The target is an SDR family NAD(P)-dependent oxidoreductase from Bacteroidota, possibly one domain of it: KIDVLVNNAAMAGYGLLEGYSVEQFKKMMDVNLYSVLRTYLAVLPGMRAEKNGLIINITSGASGFTVPFMIPYLASKFGVESITEGAQEELKEYGIENVSIQPGVYPTEMNSGVKTGINADREDIVAAYGDAATEKFNQLGGAFFSKMAEFKMDPQVIADGVLKLVEMEKGTRPLRLPIDAIAQGTDKEFIQARADIKTKWRAKYGF

The starting binder is a nanobody: QVQLQESGGGLVQAGGSLRLSCAASGNIRGTYNIGWYRQAPGKEREFVAAITWNGVTYYADSVKGRFTISRDNAKNTVYLQMNSLKPEDTAVYYCASIFLFYWGQGTQVTVSS

Backbone model:
């Protein structure tokens, strides 16, 4: 019996969107998004029967607004956000909660020493976009690293967040939990503003 | 593809110095953000130092003040100058591109007491 499921498996990747093949994109989607659906299909019948369950999906803080050079990865994480938000309403009457944890940038991949991602591999496309695109990519990577180092981002805080959600009272868990010291609260502001606007927008459609 | 090759490791007495090199070859676009990492037997790989595309440097607390990272852009080579070495610095040292998942093969550094 599974009372709590954590979806944490992910494959990152970098490069120009045009530099990805469809096969690379499919693999990214399979690992990051389709796997989540597979776990839902596996656990939901039992959780519905027990009227109890918690699913925690590890997504990304950038899954709310995306950035260049990470599009296939973030498309997959947007998909997981869609599953989480939509399923919340479908599962409410069955005592099942699901939550998206949105972490910032952490050094976990760099510490593993194992290649865990798929970079765009079309070198002819990179050449076609020229040195300006290469410079922007390096600037983005350097900025992420600089902030990660400045704030001493410790991935333990993500595990602490999972534990906190597990220990919360049933029915009181938020839909989204951002964990990102670098954001300095702007992630929480974005989440709240989106929720407020969603309520108003849906009311125009009568639901 | 990008190839990163470390060199300069070896055996050195405590208190001594070594300079490691990380030479980049192949399609080196996107490899300007480079880090050094190390792994001692039975331990997880850990961050040592990094240099960003625009020359800003970062160091782990355990090596700050003793190690210096630098880059020669003309040679596409990043250096790690390691001074005041301690037995605890014994490890295989790797250079890596920070986000593109390119790693060198590693170079052994052994510091004897």
């Amino acid at each position: 019996k599974i009372d709590v499921l954590v979806n944490n498996a992910a494959m990152a990747g970098y490069g120009l969107l045009e530099g990805y093949s469809v096969e690379q994109f499919k693999k990214m989607m399979d690992v990051n998004l389709y796997s989540v659906l597979r776990t839902y299909l596996a656990v939901l019948p039992g959780m519905r029967a027990e009227k109890n369950g918690l699913i925690i999906n590890i997504t990304s803080g950038a899954s709310g607004f995306t950035v260049p050079f990470m599009i296939p990865y973030l498309a997959s994480k947007f998909g997981v956000e869609s599953i989480t938000e939509g399923a919340q309403e479908e599962l409410k009457e069955y005592g099942i909660e699901n939550v998206s944890i949105q972490p910032g940038v952490y050094p976990t991949e760099m510490n593993s020493g194992v290649k865990t991602g798929i970079n765009a591999d079309r070198e002819d496309i990179v050449a076609a976009y020229g040195d300006a695109a290469t410079e922007k990519f390096n600037q983005l990577g350097g900025a992420f690293f600089s902030k990660m180092a400045e704030f001493k981002m410790d991935p333990q805080v993500i595990a602490d967040g999972v534990l906190k959600l597990v220990e919360m009272e049933k029915g009181t868990r938020p839909l989204r939990l951002p964990i990102d010291a670098i954001a300095q609260g702007t992630d929480k502001e974005f989440i709240q503003a989106r929720a407020d606007i969603k309520t108003k927008w849906r009311a125009k459609y009568g639901f | 593809q990008v190839q990163l090759q470390e060199s300069g490791g070896g055996l050195v007495q405590a208190g001594g110095s070594l300079r490691l090199s990380c030479a980049a070859s192949g399609n080196i676009r996107g490899t300007y953000n480079i880090g050094w990492y190390r792994q001692a037997p039975g331990k997880e790989r850990e961050f040592v130092a990094a240099i960003t595309w625009n020359g800003v440097t970062y160091y782990a607390d355990s090596v700050k003040g003793r190690f210096t990272i630098s880059r020669d852009n003309a040679k596409n080579t990043v250096y790690l100058q390691m001074n005041s070495l301690k037995p605890e610095d014994t490890a295989v040292y790797y250079c890596a591109s920070i986000f593109l998942f390119y790693w060198g093969q590693g170079t052994q550094v052994t510091v004897s007491s």

The site combines a helical stretch around target N138 and F145 with loops bearing Y14 and N119, and extends to M110 and E123. Numbering runs sequentially along each chain, without an antibody scheme. All structures and outcomes come from computational prediction, not measurement. Each mutant is built on, and compared with, the best design so far, called the reference.

Y32H replaces a CDR1 tyrosine that rests against target N138. The mutant draws level with the reference in silico and is not retained. Histidine keeps the contact and adds a hydrogen bond to N138, apparently without net benefit.

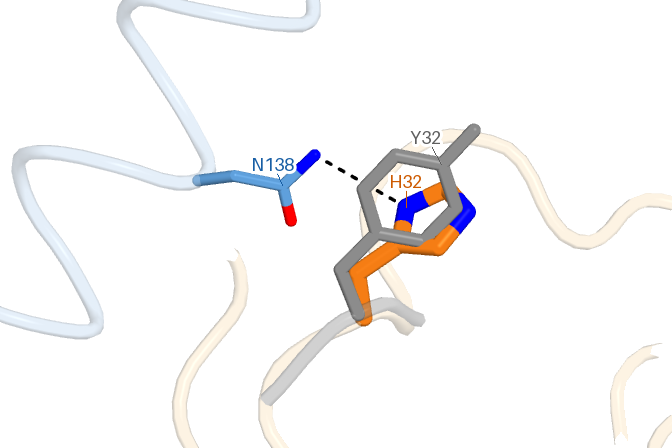
Y32H beside target N138, with the old side chain gray, the new one orange and the target blue. Here and below, any dashes link polar atoms that lie close in one sampled model; a bond that most other predictions lack is treated as absent in the text.

N27S+R29P alters CDR1, where N27 hydrogen-bonds to target E123, and R29 lies against target V126 and T134 and forms a salt bridge with D131. The pair comes out behind in the prediction. Serine only grazes E123, while proline trades the arginine's contacts for target F137. The lost polar interactions may explain the decline, but either substitution could be responsible.

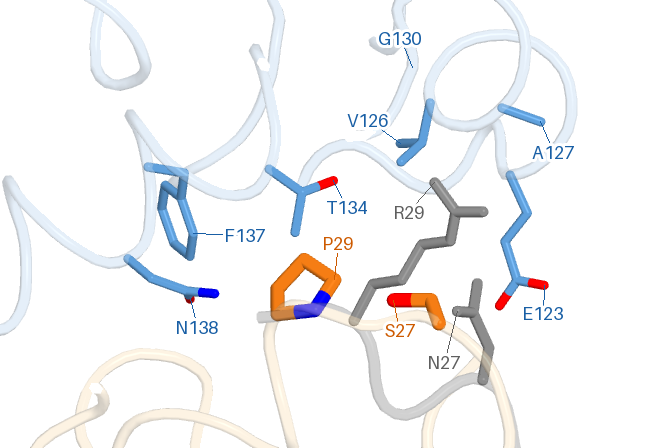
N27S+R29P with target E123, V126, T134 and F137.

T52S removes a methyl group from a CDR2 threonine at the fringe of target G142, F145 and S146. It underperforms in silico. Serine retains only a glancing contact with G142, suggesting that even this marginal group helps fill the interface or shape the loop.

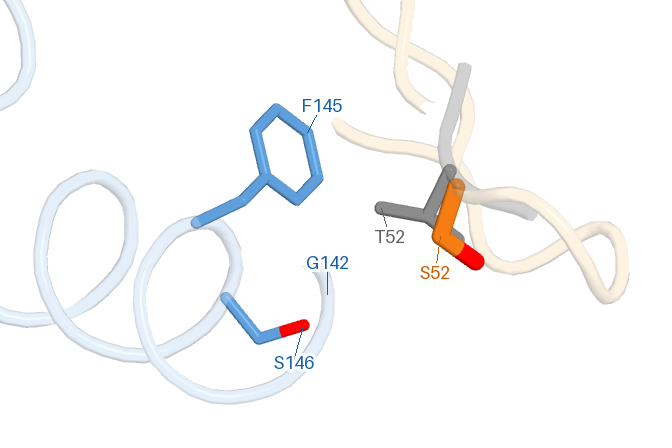
T52S near target G142, F145 and S146.

A50E+W53T changes two CDR2 residues: A50 touches target F145, and W53 covers target N138 and Q139. The mutant falls far behind in the prediction, with no reliable placement on the target. A charge beside the F145 ring and the loss of tryptophan's broad surface are both plausible causes.

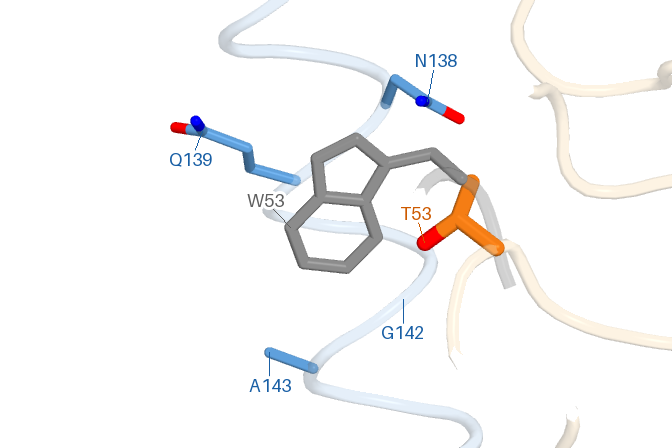
W53T with target N138, Q139, G142 and A143.

Y32K+L100Y replaces the tyrosine on target N138 and a CDR3 leucine that touches target F137 and makes a backbone hydrogen bond to N119. This mutant outperforms the reference in silico and takes its place. K32 stays against N138 and gains a backbone hydrogen bond to it, while Y100 keeps the leucine's interactions and adds packing against target Y14 and N119. Nearby, binder F99 exchanges target G141 for V105 and M148. The larger ring may better bridge the target's loops and helix, although neither substitution can be credited alone.

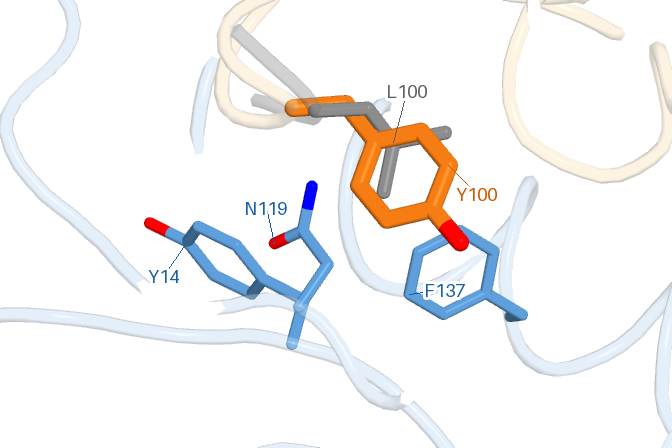
L100Y among target Y14, N119 and F137.

N33V+F101Q affects a CDR1 asparagine hydrogen-bonded to the backbone of target N138, and a CDR3 ring lying against target A12, Y14, K115 and G117. It underperforms by a wide margin in silico, and its position on the target is uncertain. Valine cannot make a side-chain hydrogen bond and glutamine lacks the aromatic face, so two anchors may be lost together.

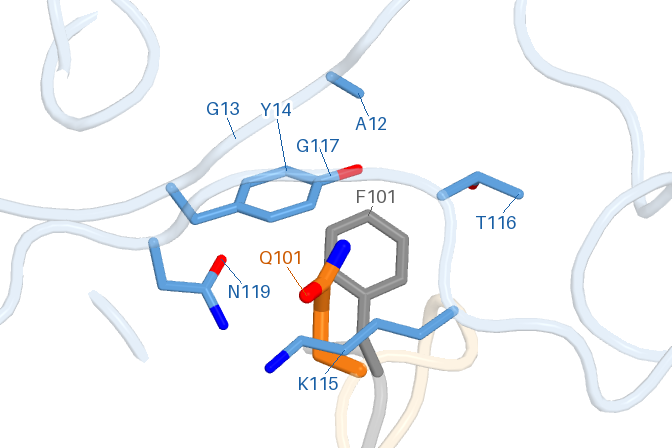
F101Q overlaid on the reference pose, with target A12, Y14, K115 and G117.

N33S changes only that asparagine, the partner of the target N138 backbone. The prediction puts it far behind and yields no dependable complex. Serine is polar but shorter, so the position probably needs asparagine's reach and hydrogen-bonding geometry, which valine also lacks.

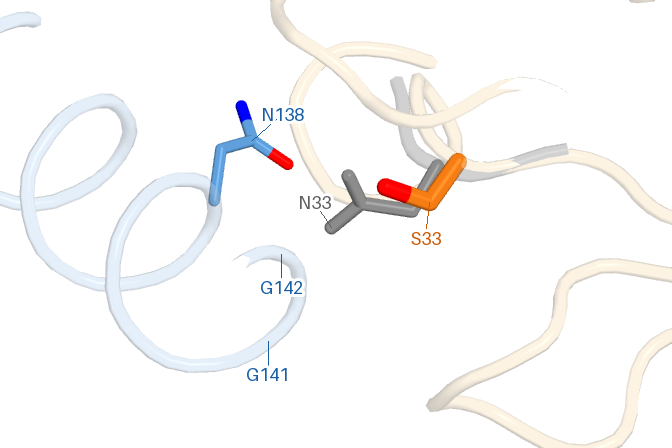
N33S with target N138, G141 and G142.

I98F+F101I swaps two CDR3 side chains, I98 on target F145 and F101 on the target loops around Y14 and G117. The swap underperforms in silico. F98 reaches target M110, G141 and F144 as well as F145, but I101 merely brushes Y14, E109 and N119. Wider contact at position 98 seemingly fails to offset the loss at 101, though the effects are not separated.

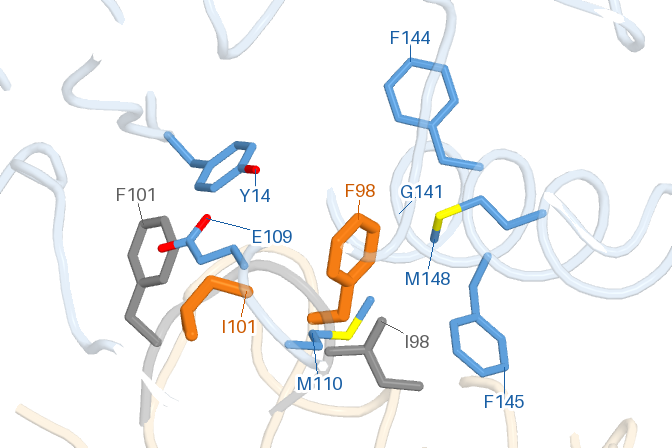
I98F+F101I with target Y14, E109, M110, F144 and F145.

K32L replaces the CDR1 lysine that contacts target N138 through packing and a backbone hydrogen bond. It comes out far behind in the prediction. Leucine finds no stable partner, and a second backbone bond to N138 shifts from binder R29 to T31. This suggests that CDR1 rearranges unfavorably when position 32 disengages.

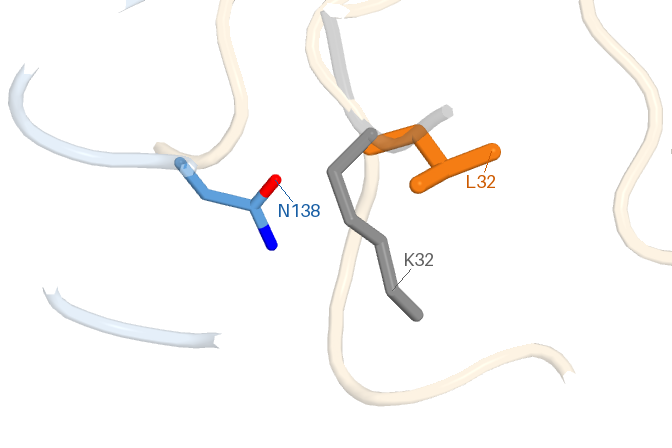
K32L beside target N138.

S97A removes the hydroxyl from a CDR3 serine with no consistent target contact. The result is a tie in silico, so serine stays. Alanine likewise remains off the target, and contacts gained and lost elsewhere appear to balance.

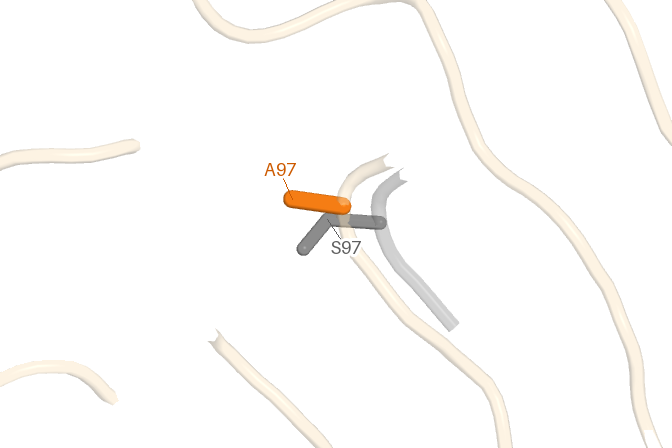
S97A, with no target residue close enough to be drawn.

N27I replaces a CDR1 asparagine that, in the current reference, simply leans on target E123. The mutant comes out ahead in the prediction and becomes the reference. Isoleucine spreads across target D121, R122, E123 and V126, and binder G30 takes over from R29 in a backbone hydrogen bond to target N138. Although this patch is charged, V126 and the carbon portions of the charged residues offer nonpolar surface, which probably suits a branched hydrophobic side chain.

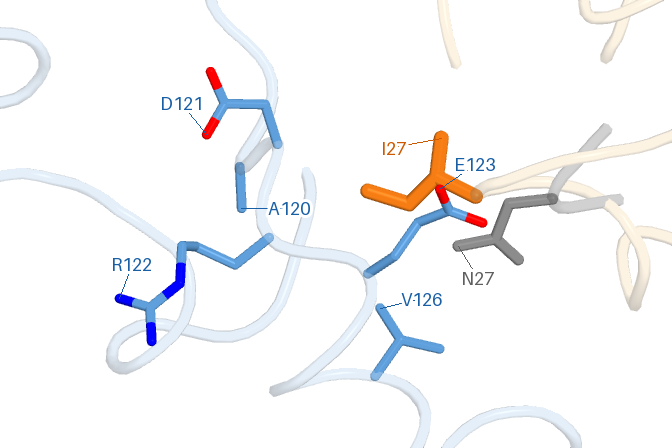
N27I with target D121, R122, E123 and V126.

W53R exchanges the CDR2 tryptophan lying over target N138, Q139 and G142 for arginine. It underperforms heavily in silico and cannot be placed with confidence. Glycine leaves room on the helix surface for a flat ring, and a flexible, charged chain is likely a poor replacement.

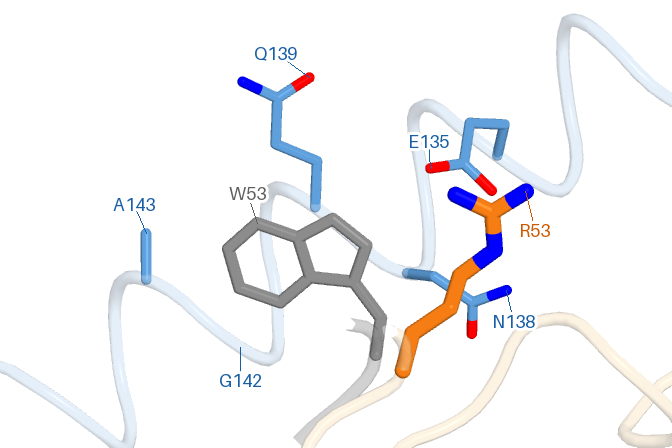
W53R overlaid on the reference pose, with target E135, N138, Q139 and G142.

W53L+F101L puts leucine in place of that tryptophan and of the phenylalanine now contacting target A12, Y14, E109 and G117. The pair lands far behind in the prediction, without a well-defined binding arrangement. Hydrophobicity alone seems insufficient at one or both positions, where ring size and shape may matter.

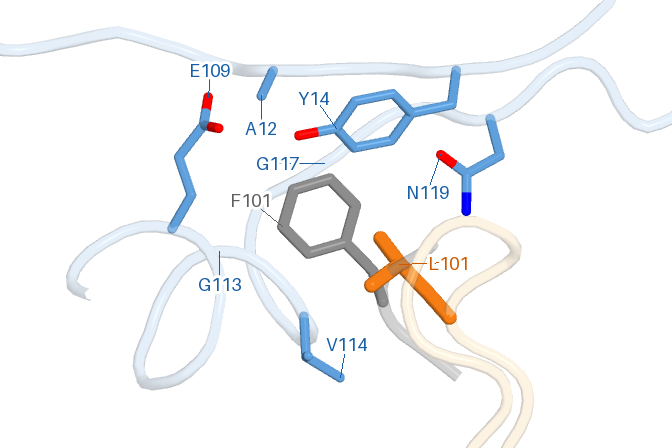
F101L with target A12, Y14, E109 and G117.

K32W introduces a bulky ring where the binder's lysine engages target N138. In silico, it greatly underperforms the reference. Tryptophan hardly reaches N138, binder G30 loses its bond to that residue, and binder I27 withdraws from target D121 and R122. As with leucine, the likely problem is a displaced CDR1, whereas tyrosine, histidine and lysine all maintain contact with N138.

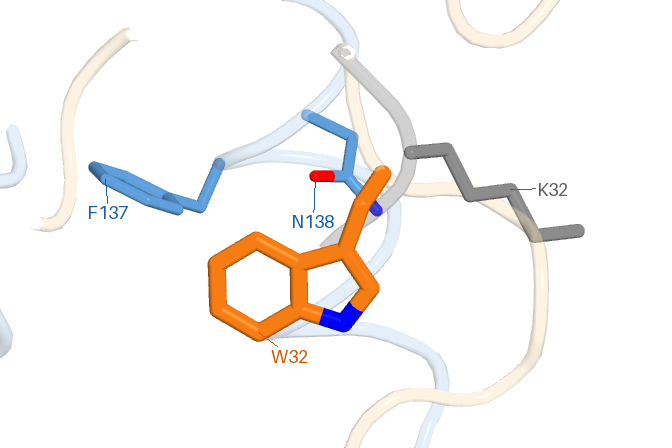
K32W near target F137 and N138.

A96L+I98V enlarges a CDR3 alanine that skims target M110 and shortens the isoleucine on target F145. The prediction places the mutant about even with the reference, and it is not carried forward. L96 settles against M110 and V98 keeps F145. Binder F99 moves from target V105, F145 and M148 to M70, F137 and L140, so hydrophobic packing appears redistributed without overall gain.

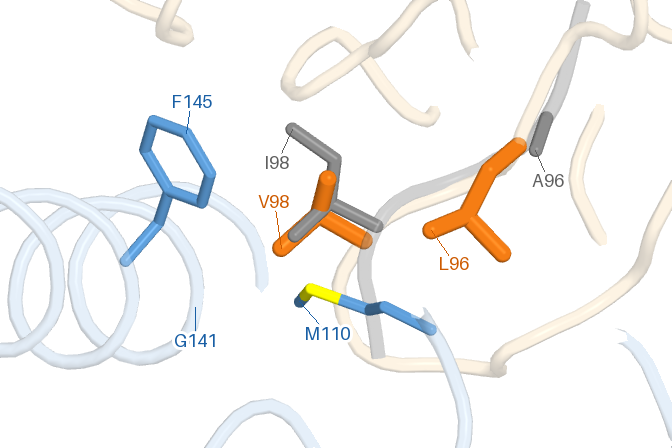
A96L+I98V with target M110, G141 and F145.

F99Y+Y100I alters adjacent CDR3 rings. F99 sits among target Y14, V105, F144, F145 and M148, while Y100 contacts target Y14, N119 and F137. The mutant comes out behind in the prediction. Y99 touches only Y14, G141 and F144, and I100 loses both packing and the backbone hydrogen bond at N119. A hydroxyl may be unwelcome in this nonpolar pocket, but the lost N119 interactions could equally be responsible.

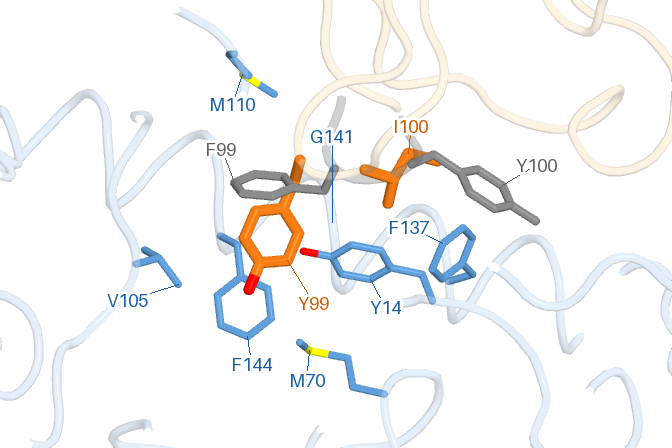
F99Y+Y100I with target Y14, V105, F137, G141 and F144.

The best design overall carries N27I+Y32K+L100Y and far outperforms the starting nanobody in silico, with moderate confidence in its predicted interface. Its sequence is: QVQLQESGGGLVQAGGSLRLSCAASGIIRGTKNIGWYRQAPGKEREFVAAITWNGVTYYADSVKGRFTISRDNAKNTVYLQMNSLKPEDTAVYYCASIFYFYWGQGTQVTVSS

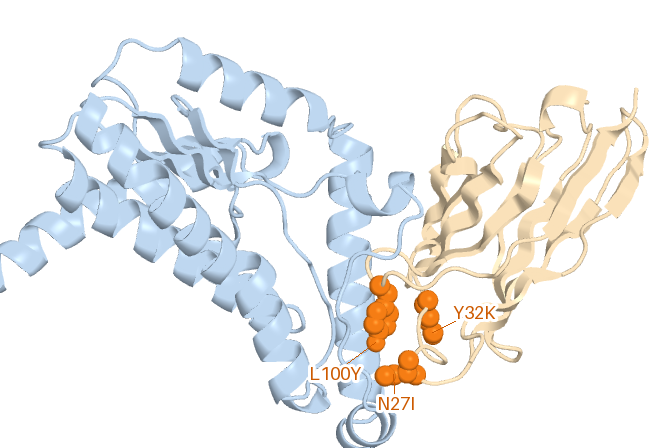
The final complex, with the target pale blue, the binder pale orange and the substituted side chains as orange spheres.

The predictions favor a binder that holds the target helix and its neighboring loops together. Target N138 is the polar anchor, best served by asparagine at binder position 33 and a residue at 32 that stays engaged, such as lysine. Binder W53 covers the helix near G142, while F47, A50, Y58 and I98 surround target F145. In CDR3, the favored arrangement is aromatic, with F99 in the nonpolar pocket and Y100 and F101 against the loops around target Y14, although the evidence for these rings comes from paired substitutions. At the edge, isoleucine at binder position 27 suits the patch from target D121 to V126.

The predictions disfavor shortening binder N33 or T52, placing leucine or tryptophan at 32, and replacing W53 or the CDR3 rings. Binder positions 96 to 98 tolerate the modest aliphatic changes tried, with no evident gain in predicted binding.